The target was a phospholipase/carboxylesterase/thioesterase domain-containing protein from Acidobacteriota.

Target sequence: MPGPPGDAAPGRLRKLGLGEGDRDGLLYAPVGYKAGEPMPLLLLLHGAGNTSMSVQYAFPHADAFGFIVVAPDSRDERTWDSILGMWGPDLEFIGEAMKYAKSRCSVKDDHVGLAGFSDGASYALSMGIGNGDVFSRIMAMSPGIMQPAAVRGKPKIFISHGVNDQVMPIDITSRKFVPRLKNLGYDVTYREYEGRHQLPPPIAHDAFEWFSK

Starting minibinder sequence: MKKLIKISEEGEIKYGRLVVDIEPPKEAKELSLDEEDMRELVEIAAKNPEAGVMMYYKAEFAIENGILKEEDLPEDMKEALKKTEEWLKKKKQ

Here is the predicted structure of the unmutated complex.
Amino acid sequence: MPGPPGDAAPGRLRKLGLGEGDRDGLLYAPVGYKAGEPMPLLLLLHGAGNTSMSVQYAFPHADAFGFIVVAPDSRDERTWDSILGMWGPDLEFIGEAMKYAKSRCSVKDDHVGLAGFSDGASYALSMGIGNGDVFSRIMAMSPGIMQPAAVRGKPKIFISHGVNDQVMPIDITSRKFVPRLKNLGYDVTYREYEGRHQLPPPIAHDAFEWFSK
Amino acid sequence: MKKLIKISEEGEIKYGRLVVDIEPPKEAKELSLDEEDMRELVEIAAKNPEAGVMMYYKAEFAIENGILKEEDLPEDMKEALKKTEEWLKKKKQ
Repeated sequence: MPGPPGDAAPGRLRKLGLGEGDRDGLLYAPVGYKAGEPMPLLLLLHGAGNTSMSVQYAFPHADAFGFIVVAPDSRDERTWDSILGMWGPDLEFIGEAMKYAKSRCSVKDDHVGLAGFSDGASYALSMGIGNGDVFSRIMAMSPGIMQPAAVRGKPKIFISHGVNDQVMPIDITSRKFVPRLKNLGYDVTYREYEGRHQLPPPIAHDAFEWFSK
Repeated sequence: MKKLIKISEEGEIKYGRLVVDIEPPKEAKELSLDEEDMRELVEIAAKNPEAGVMMYYKAEFAIENGILKEEDLPEDMKEALKKTEEWLKKKKQ
């Protein structure tokens, strides 16, 4: 077990130490973090075929806006495992990652977000809507699938999508998801932009600023 | 995979409060992709294999873990998945 409980170092990136082999995850406490002064927690999910190393783009925003980042690796190297109404070990590992982060950091329990890009965005929408009593905010950047297995709480939702996205075509994804969410009374902030399957820096900035409020 | 949790089983995580309901409520079904959505996705992926990448990864994982059988997939979906697989192999260059 690394370090003493409740004592994350500001501006320091750490491995979770919870996974097996190369599939683990990261914990980042921002430069302004102070033990005993609770901060928001953002659970940030990578895309398909990737690892938590691909979410490092969030760390400067964590420093600027003041939130802790937990970035688990998916258990399977191909995809997050919400598949056709079935759920695999990712759910358990995410719970372990959150528990670990809360044992090391002072977290605002009513300001916990679940976020992702691409495959991670799909998982964030699906799992987040089902656990909105845990995640008060969901950020889905370029999502491809929305298939929740439960509905709890009423999280605030941020969605963004490139209008020319050829991997997750906008007309069969976000442009369908957003009206469905609004029809059920969710507070949805939606951003479209000129772009393909990417997360442009201005959109990332807007998403993380939104999360911090 | 021995660690997979099917929607029809108890899905509570013993590390926190994360849950999956055995029978999803009506609201969850209203938000979810339906059969028409899936047909549209398959049609688009048949014309643009890059748009089938998510479906490909999900299907490959499901087949390898015994969740689905390849023979049970519609023929147009199998064709689209094969095109996406070929596209992914070319992209490695």

All structures were modeled, and the effects on binding are computed estimates that have not been tested by experiment.

Trial 1 combined Glu40Ala and Glu60Met in the binder and underperformed the parent, here the starting design, in silico. Glu40, in helix 3, had packed against target Ile172 and formed a salt bridge with Lys176, while Glu60, in helix 4, had paired with target Arg78. The neutral replacements only grazed Ile172 and Arg78, respectively. Lost charge pairing was a plausible cause, and neither mutation was kept.

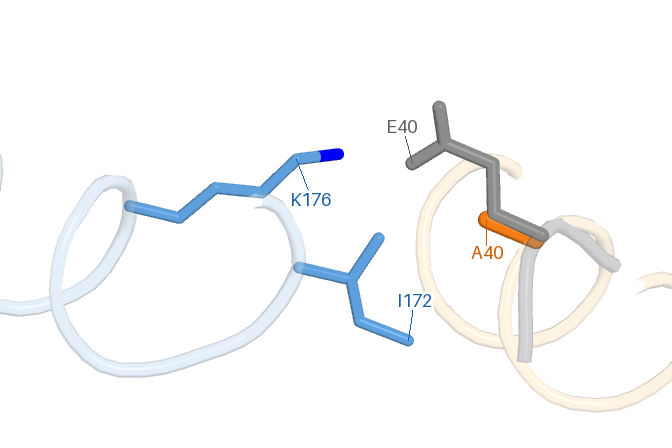
Glu40Ala beside target Ile172 and Lys176, with the old side chain in gray, the new one in orange and target residues in blue. In every panel, a dashed line is a polar contact in that particular model; the text follows the consensus of the predictions, so the two can differ.

Trial 2, Leu31Val with Phe61Lys, was expected to hurt binding severely. Leu31, in helix 2, had nestled among target Ile129, Met146, Pro148, Arg180, Leu181 and Leu184. In a shifted pose, the shorter valine left this largely hydrophobic pocket for Ala149 and Ala150. Phe61, in helix 4, had covered target Asp76, Arg78, Thr79, Asp81 and Ile83, whereas lysine paired with Asp76 but brought positive charge close to Arg78. Either change could have been costly, and both were discarded.

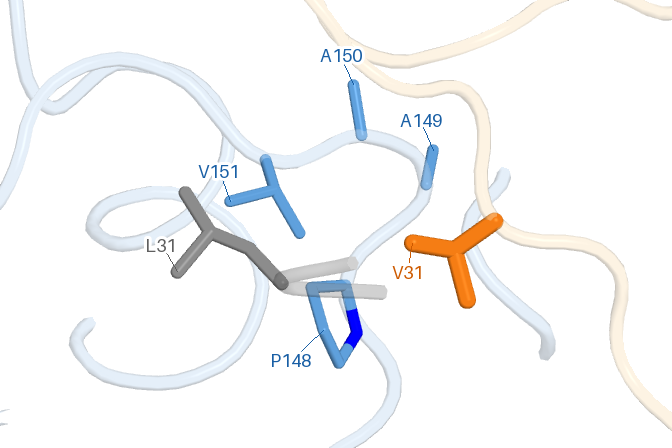
Leu31Val near target Pro148, Ala149, Ala150 and Val151, with the old binder superposed on the new pose.

In trial 3, Pro24Ile outperformed the parent in silico. This loop position touched target Ala149 before and after, so its own contacts did not explain the gain. The pose shifted, bringing binder Ala28 against target Ala150 and Tyr57 against target Thr79, while Leu18 lost some hydrophobic packing. Removing proline's backbone constraint may have let the binder settle differently. This variant became the parent.

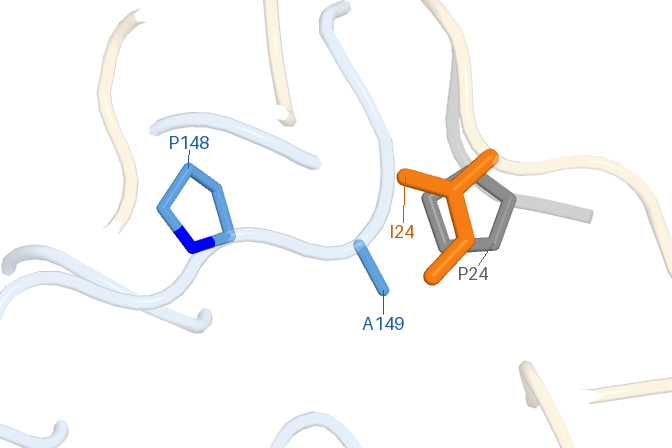
Pro24Ile next to target Pro148 and Ala149.

Trial 4 introduced Arg17Tyr and Ala28Leu, a pair expected to hurt binding. Loop position 17 had no persistent target contact with either side chain. In helix 2, Leu28 added target Val151 to alanine's contacts with Pro148, Ala149 and Ala150, but binder Ile24, Pro25 and Ser32 lost packing on the same target loop. The bulkier residue may have displaced its neighbors. The parent was retained.

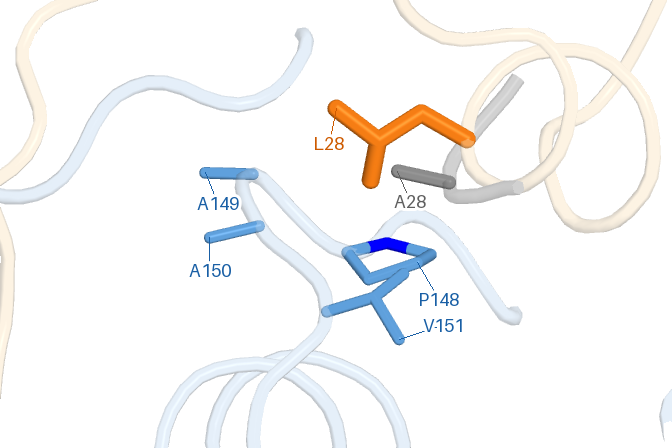
Ala28Leu against target Pro148, Ala149, Ala150 and Val151.

Leu31Gln and Tyr57Glu, in trial 5, underperformed by a wide margin in silico and were dropped. The complex could not be modeled reliably, leaving the new contacts unknown. Glutamine put a polar amide in place of the pocket-filling leucine, and glutamate removed a helix 4 ring that had rested on target Ala48, Arg78 and Thr79. Either might have undermined docking.

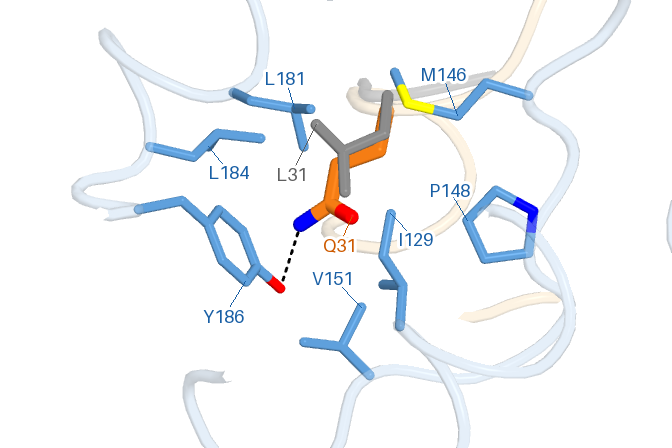
Leu31Gln with nearby target residues including Ile129, Met146, Pro148, Leu181 and Leu184.

Trial 6 paired Glu10Val with Phe61Trp and performed on a par with the parent in silico. Val10, in helix 1, reached target Glu92, where glutamate had made no lasting contact. Trp61 maintained packing on target Asp76, Thr79 and Asp81 but lost Ile83. The surface appeared to tolerate a larger ring, but the pair was not adopted.

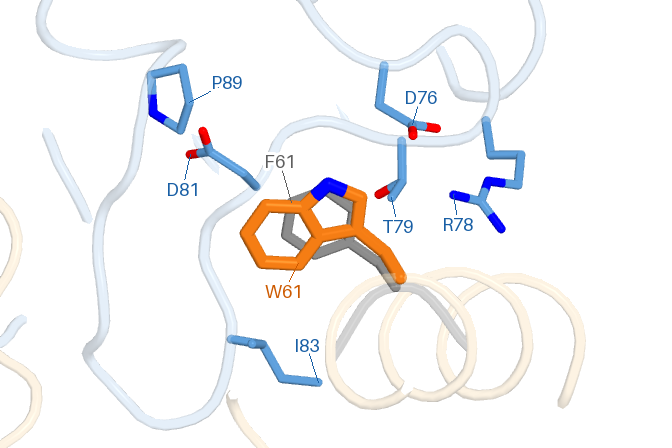
Phe61Trp beside target Asp76, Thr79, Asp81 and Ile83.

In trial 7, Met54His together with Phe61Tyr was expected to help binding. His54, in helix 4, preserved methionine's contacts with target Asp119 and Met168, added Gly144 and Ile145, and hydrogen-bonded to Ser122. Imidazole can both pack and hydrogen-bond, which suits such a partly polar site. Tyr61 touched the same target residues as phenylalanine: Asp76, Thr79, Asp81 and Ile83. Although the new contacts pointed toward histidine, neither mutation was tested alone. Both were carried forward in the new parent.

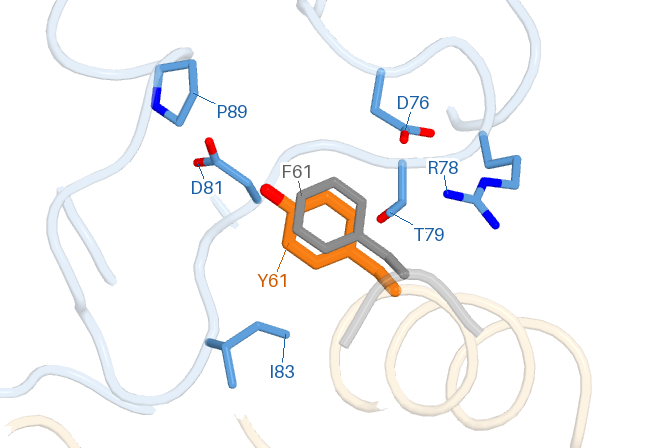
Phe61Tyr beside target Asp76, Thr79, Asp81 and Ile83.

Trial 8, Ile5Ala with Ile44Val, left predicted binding essentially unchanged. Ile5, in the N-terminal loop, had brushed target Leu91 and Asn131, and alanine instead met Trp87 as the pose shifted. Val44, in helix 3, still packed on target Ile172, suggesting that a smaller branched side chain sufficed. Neither mutation was retained.

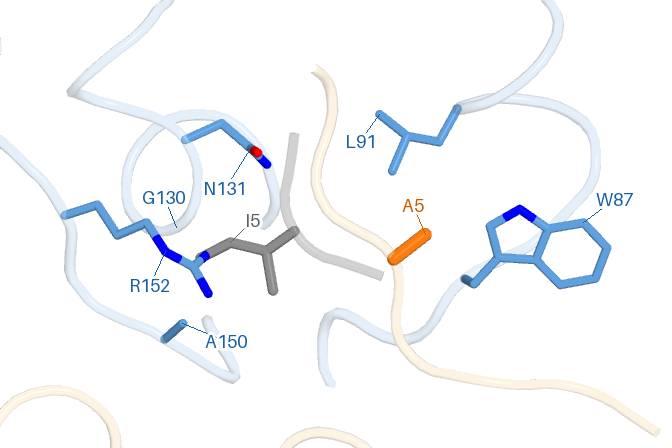
Ile5Ala near target Trp87, Leu91 and Asn131.

Trial 9 tested Leu31Phe and Glu40Leu, which markedly underperformed in silico. Phe31 stayed at the pocket but exchanged target Met146 and Arg180 for Val151 and Tyr186. The pose moved, and binder Pro25, Glu27 and Ala28 lost contacts, as might happen if the ring fitted poorly. Leu40 kept target Ile172 but could not form the Lys176 salt bridge. Both mutations were set aside, their separate effects unresolved.

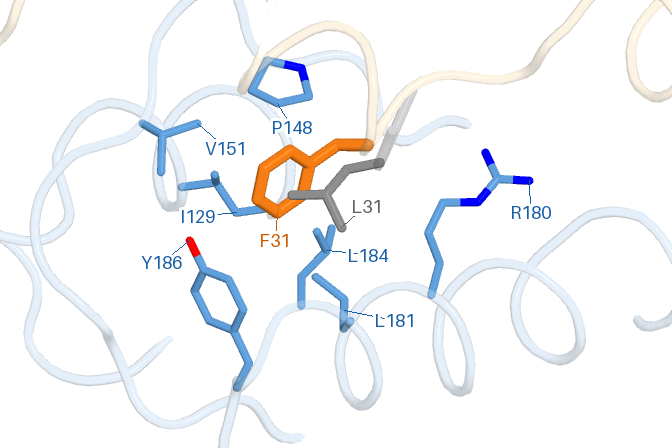
Leu31Phe among target Ile129, Pro148, Val151, Leu181, Leu184 and Tyr186.

Met1Ser, in trial 10, was expected neither to help nor to hurt. The terminal methionine had only skimmed target Val134, and serine made no stable contact, so there was probably little to lose. The parent stayed in place.

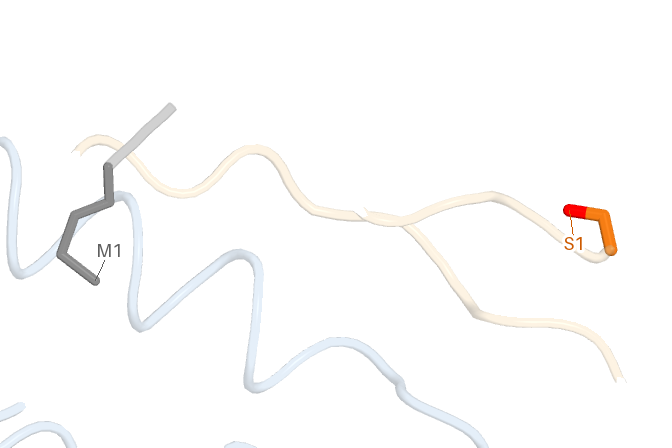
Met1Ser, with the old binder superposed on the new pose and no target residue close enough to be drawn.

Trial 11 examined Ile5Ala alone, and it roughly matched the parent in silico. Light contacts with target Leu91 and Asn131 again gave way to packing on Trp87, and binder Lys6 gained a salt bridge with target Asp133. This segment seemed able to rearrange without net benefit, and the mutation was not kept.

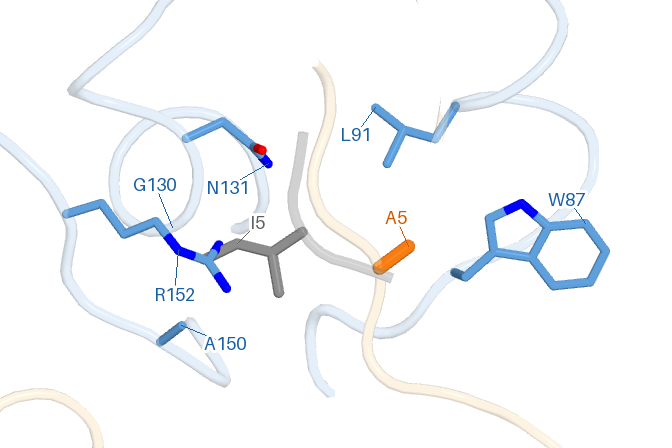
Ile5Ala with target Trp87, Leu91 and Asn131.

Trial 12 combined Ala28Trp and Tyr61Thr and was expected to hurt binding greatly. Ala28 had sat against target Pro148 and Ala150, but tryptophan made only glancing contact with Ala150 and Val151 in a shifted pose. As with Leu28, binder Ile24 and Pro25 lost their packing, again suggesting crowding. Thr61 retained only target Thr79 from the patch that tyrosine had covered. Both mutations were rejected.

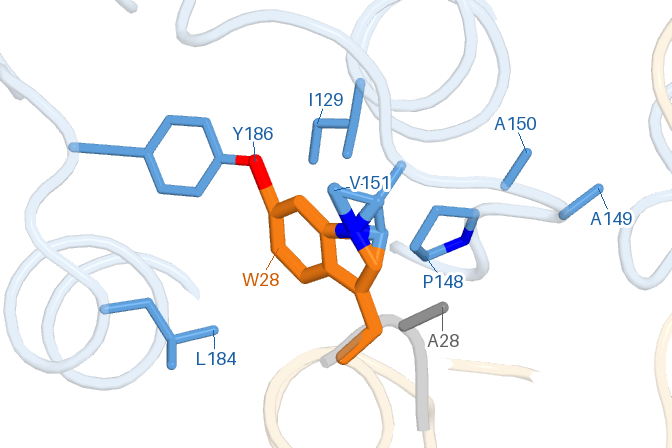
Ala28Trp near target Pro148, Ala149, Ala150 and Val151.

For Ser8Thr with Ile44Val, in trial 13, no appreciable change in binding was predicted. Thr8, in helix 1, lost serine's hydrogen bond to the backbone of target Trp87, while Val44 again preserved packing on target Ile172. The hydrogen bond was either dispensable or offset as the pose shifted. The parent was unchanged.

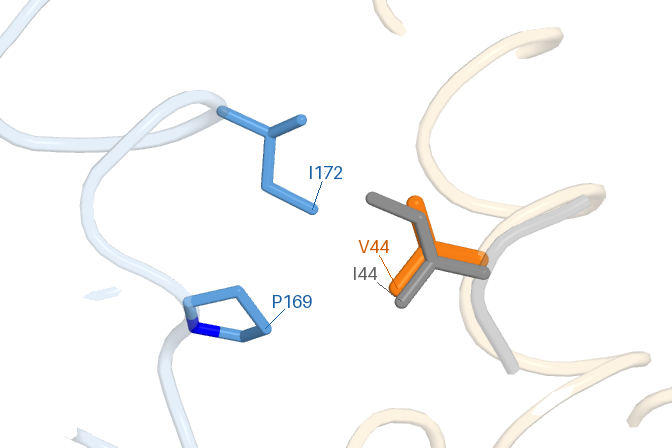
Ile44Val next to target Pro169 and Ile172.

Trial 14 introduced Lys3Glu and Lys58Ala, and the variant strongly underperformed in silico. Loop position 3 touched the target only lightly before and after. Lys58, in helix 4, had formed a salt bridge with target Asp119, hydrogen-bonded to Thr79 and the Trp80 backbone, and packed on Ile83 and Ile145. Alanine kept only Ile83, and binder His54 lost its hydrogen bond to target Ser122. Loss of this network was the likelier cause, though it was not isolated. Neither mutation advanced.

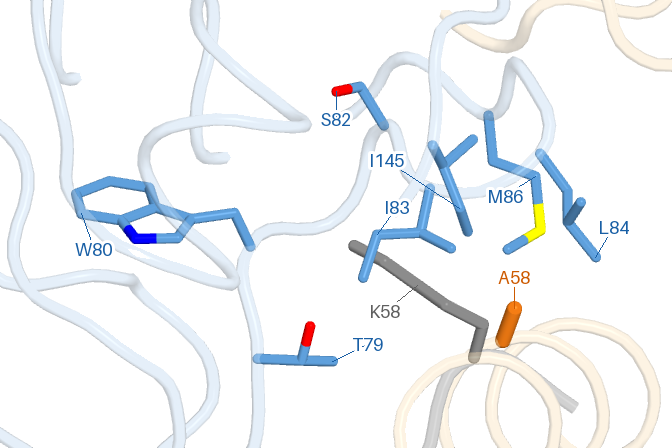
Lys58Ala with target Thr79, Trp80, Ile83 and Ile145.

In trial 15, Glu30Val with Tyr57Leu performed comparably to the parent in silico and was not adopted. Position 30, in helix 2, remained at the fringe of target Arg180 and Leu184. Leu57 replaced tyrosine's packing on target Arg78 with faint contacts to Ala48, Arg78 and Thr79, suggesting that a ring was not essential there.

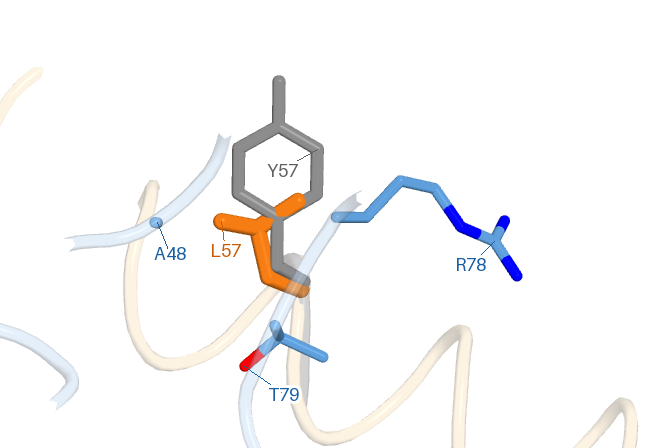
Tyr57Leu near target Ala48, Arg78 and Thr79.

Arg39Lys, in trial 16, was expected to make little difference to binding. The pose shifted, but this helix 3 position kept its positive charge and had no consistent target contact in either form. The mutation was not kept.

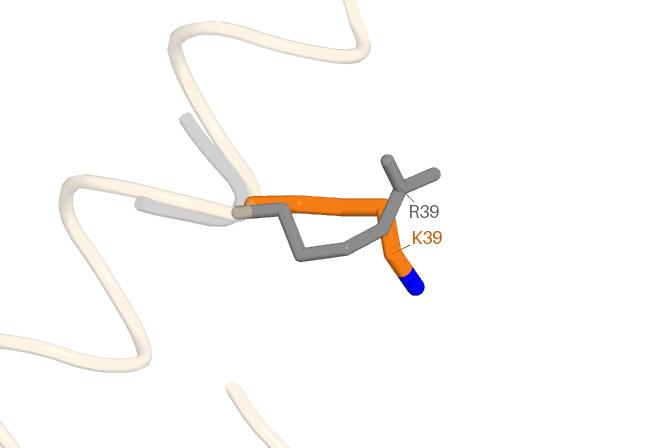
Arg39Lys, with no target residue close enough to be drawn.

The best design overall came from trial 7 and carried Pro24Ile, Met54His and Phe61Tyr. It outperformed the starting design in silico, and its interface was modeled with confidence.

Final minibinder sequence: MKKLIKISEEGEIKYGRLVVDIEIPKEAKELSLDEEDMRELVEIAAKNPEAGVHMYYKAEYAIENGILKEEDLPEDMKEALKKTEEWLKKKKQ

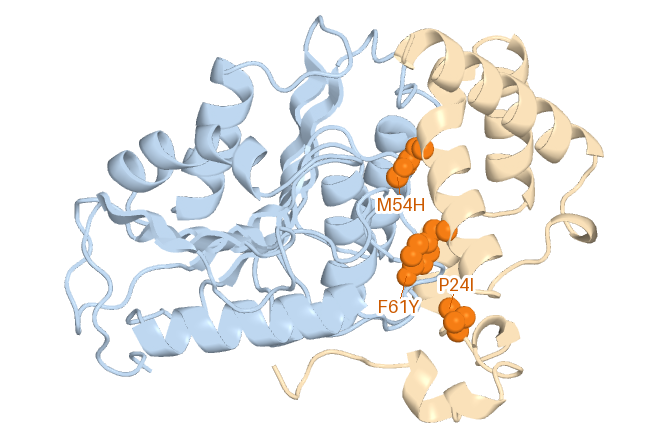
The final complex, with the target in pale blue, the binder in pale orange and the side chains that differ from the start as orange spheres.

The predictions favored a hydrophobic anchor in binder helix 2, supported by charge pairing from helices 3 and 4, although most of the evidence came from paired mutations. Leucine was preferred at position 31, in the target pocket lined by Ile129, Met146, Pro148, Leu181 and Leu184. Nearby, a small residue at 28 and isoleucine rather than proline at 24 suited the target's Pro148–Ala150 loop. In helix 3, the models favored acidic residues facing target Lys176 and Arg180, as Asp37 and Glu40 provided, and accepted isoleucine or valine at 44 against target Ile172. In helix 4, they favored His54 beside target Ser122, Lys58 reaching target Asp119, glutamate at 60 near target Arg78, and an aromatic ring at 61 over target Asp76, Thr79 and Asp81.

Designs were predicted to fare worse when they included a shorter, polar or aromatic residue at 31, bulk at 28, a nonaromatic residue at 61, or loss of charge at 40, 58 or 60. Changes at binder positions 1, 5 and 39 offered little predicted benefit or cost.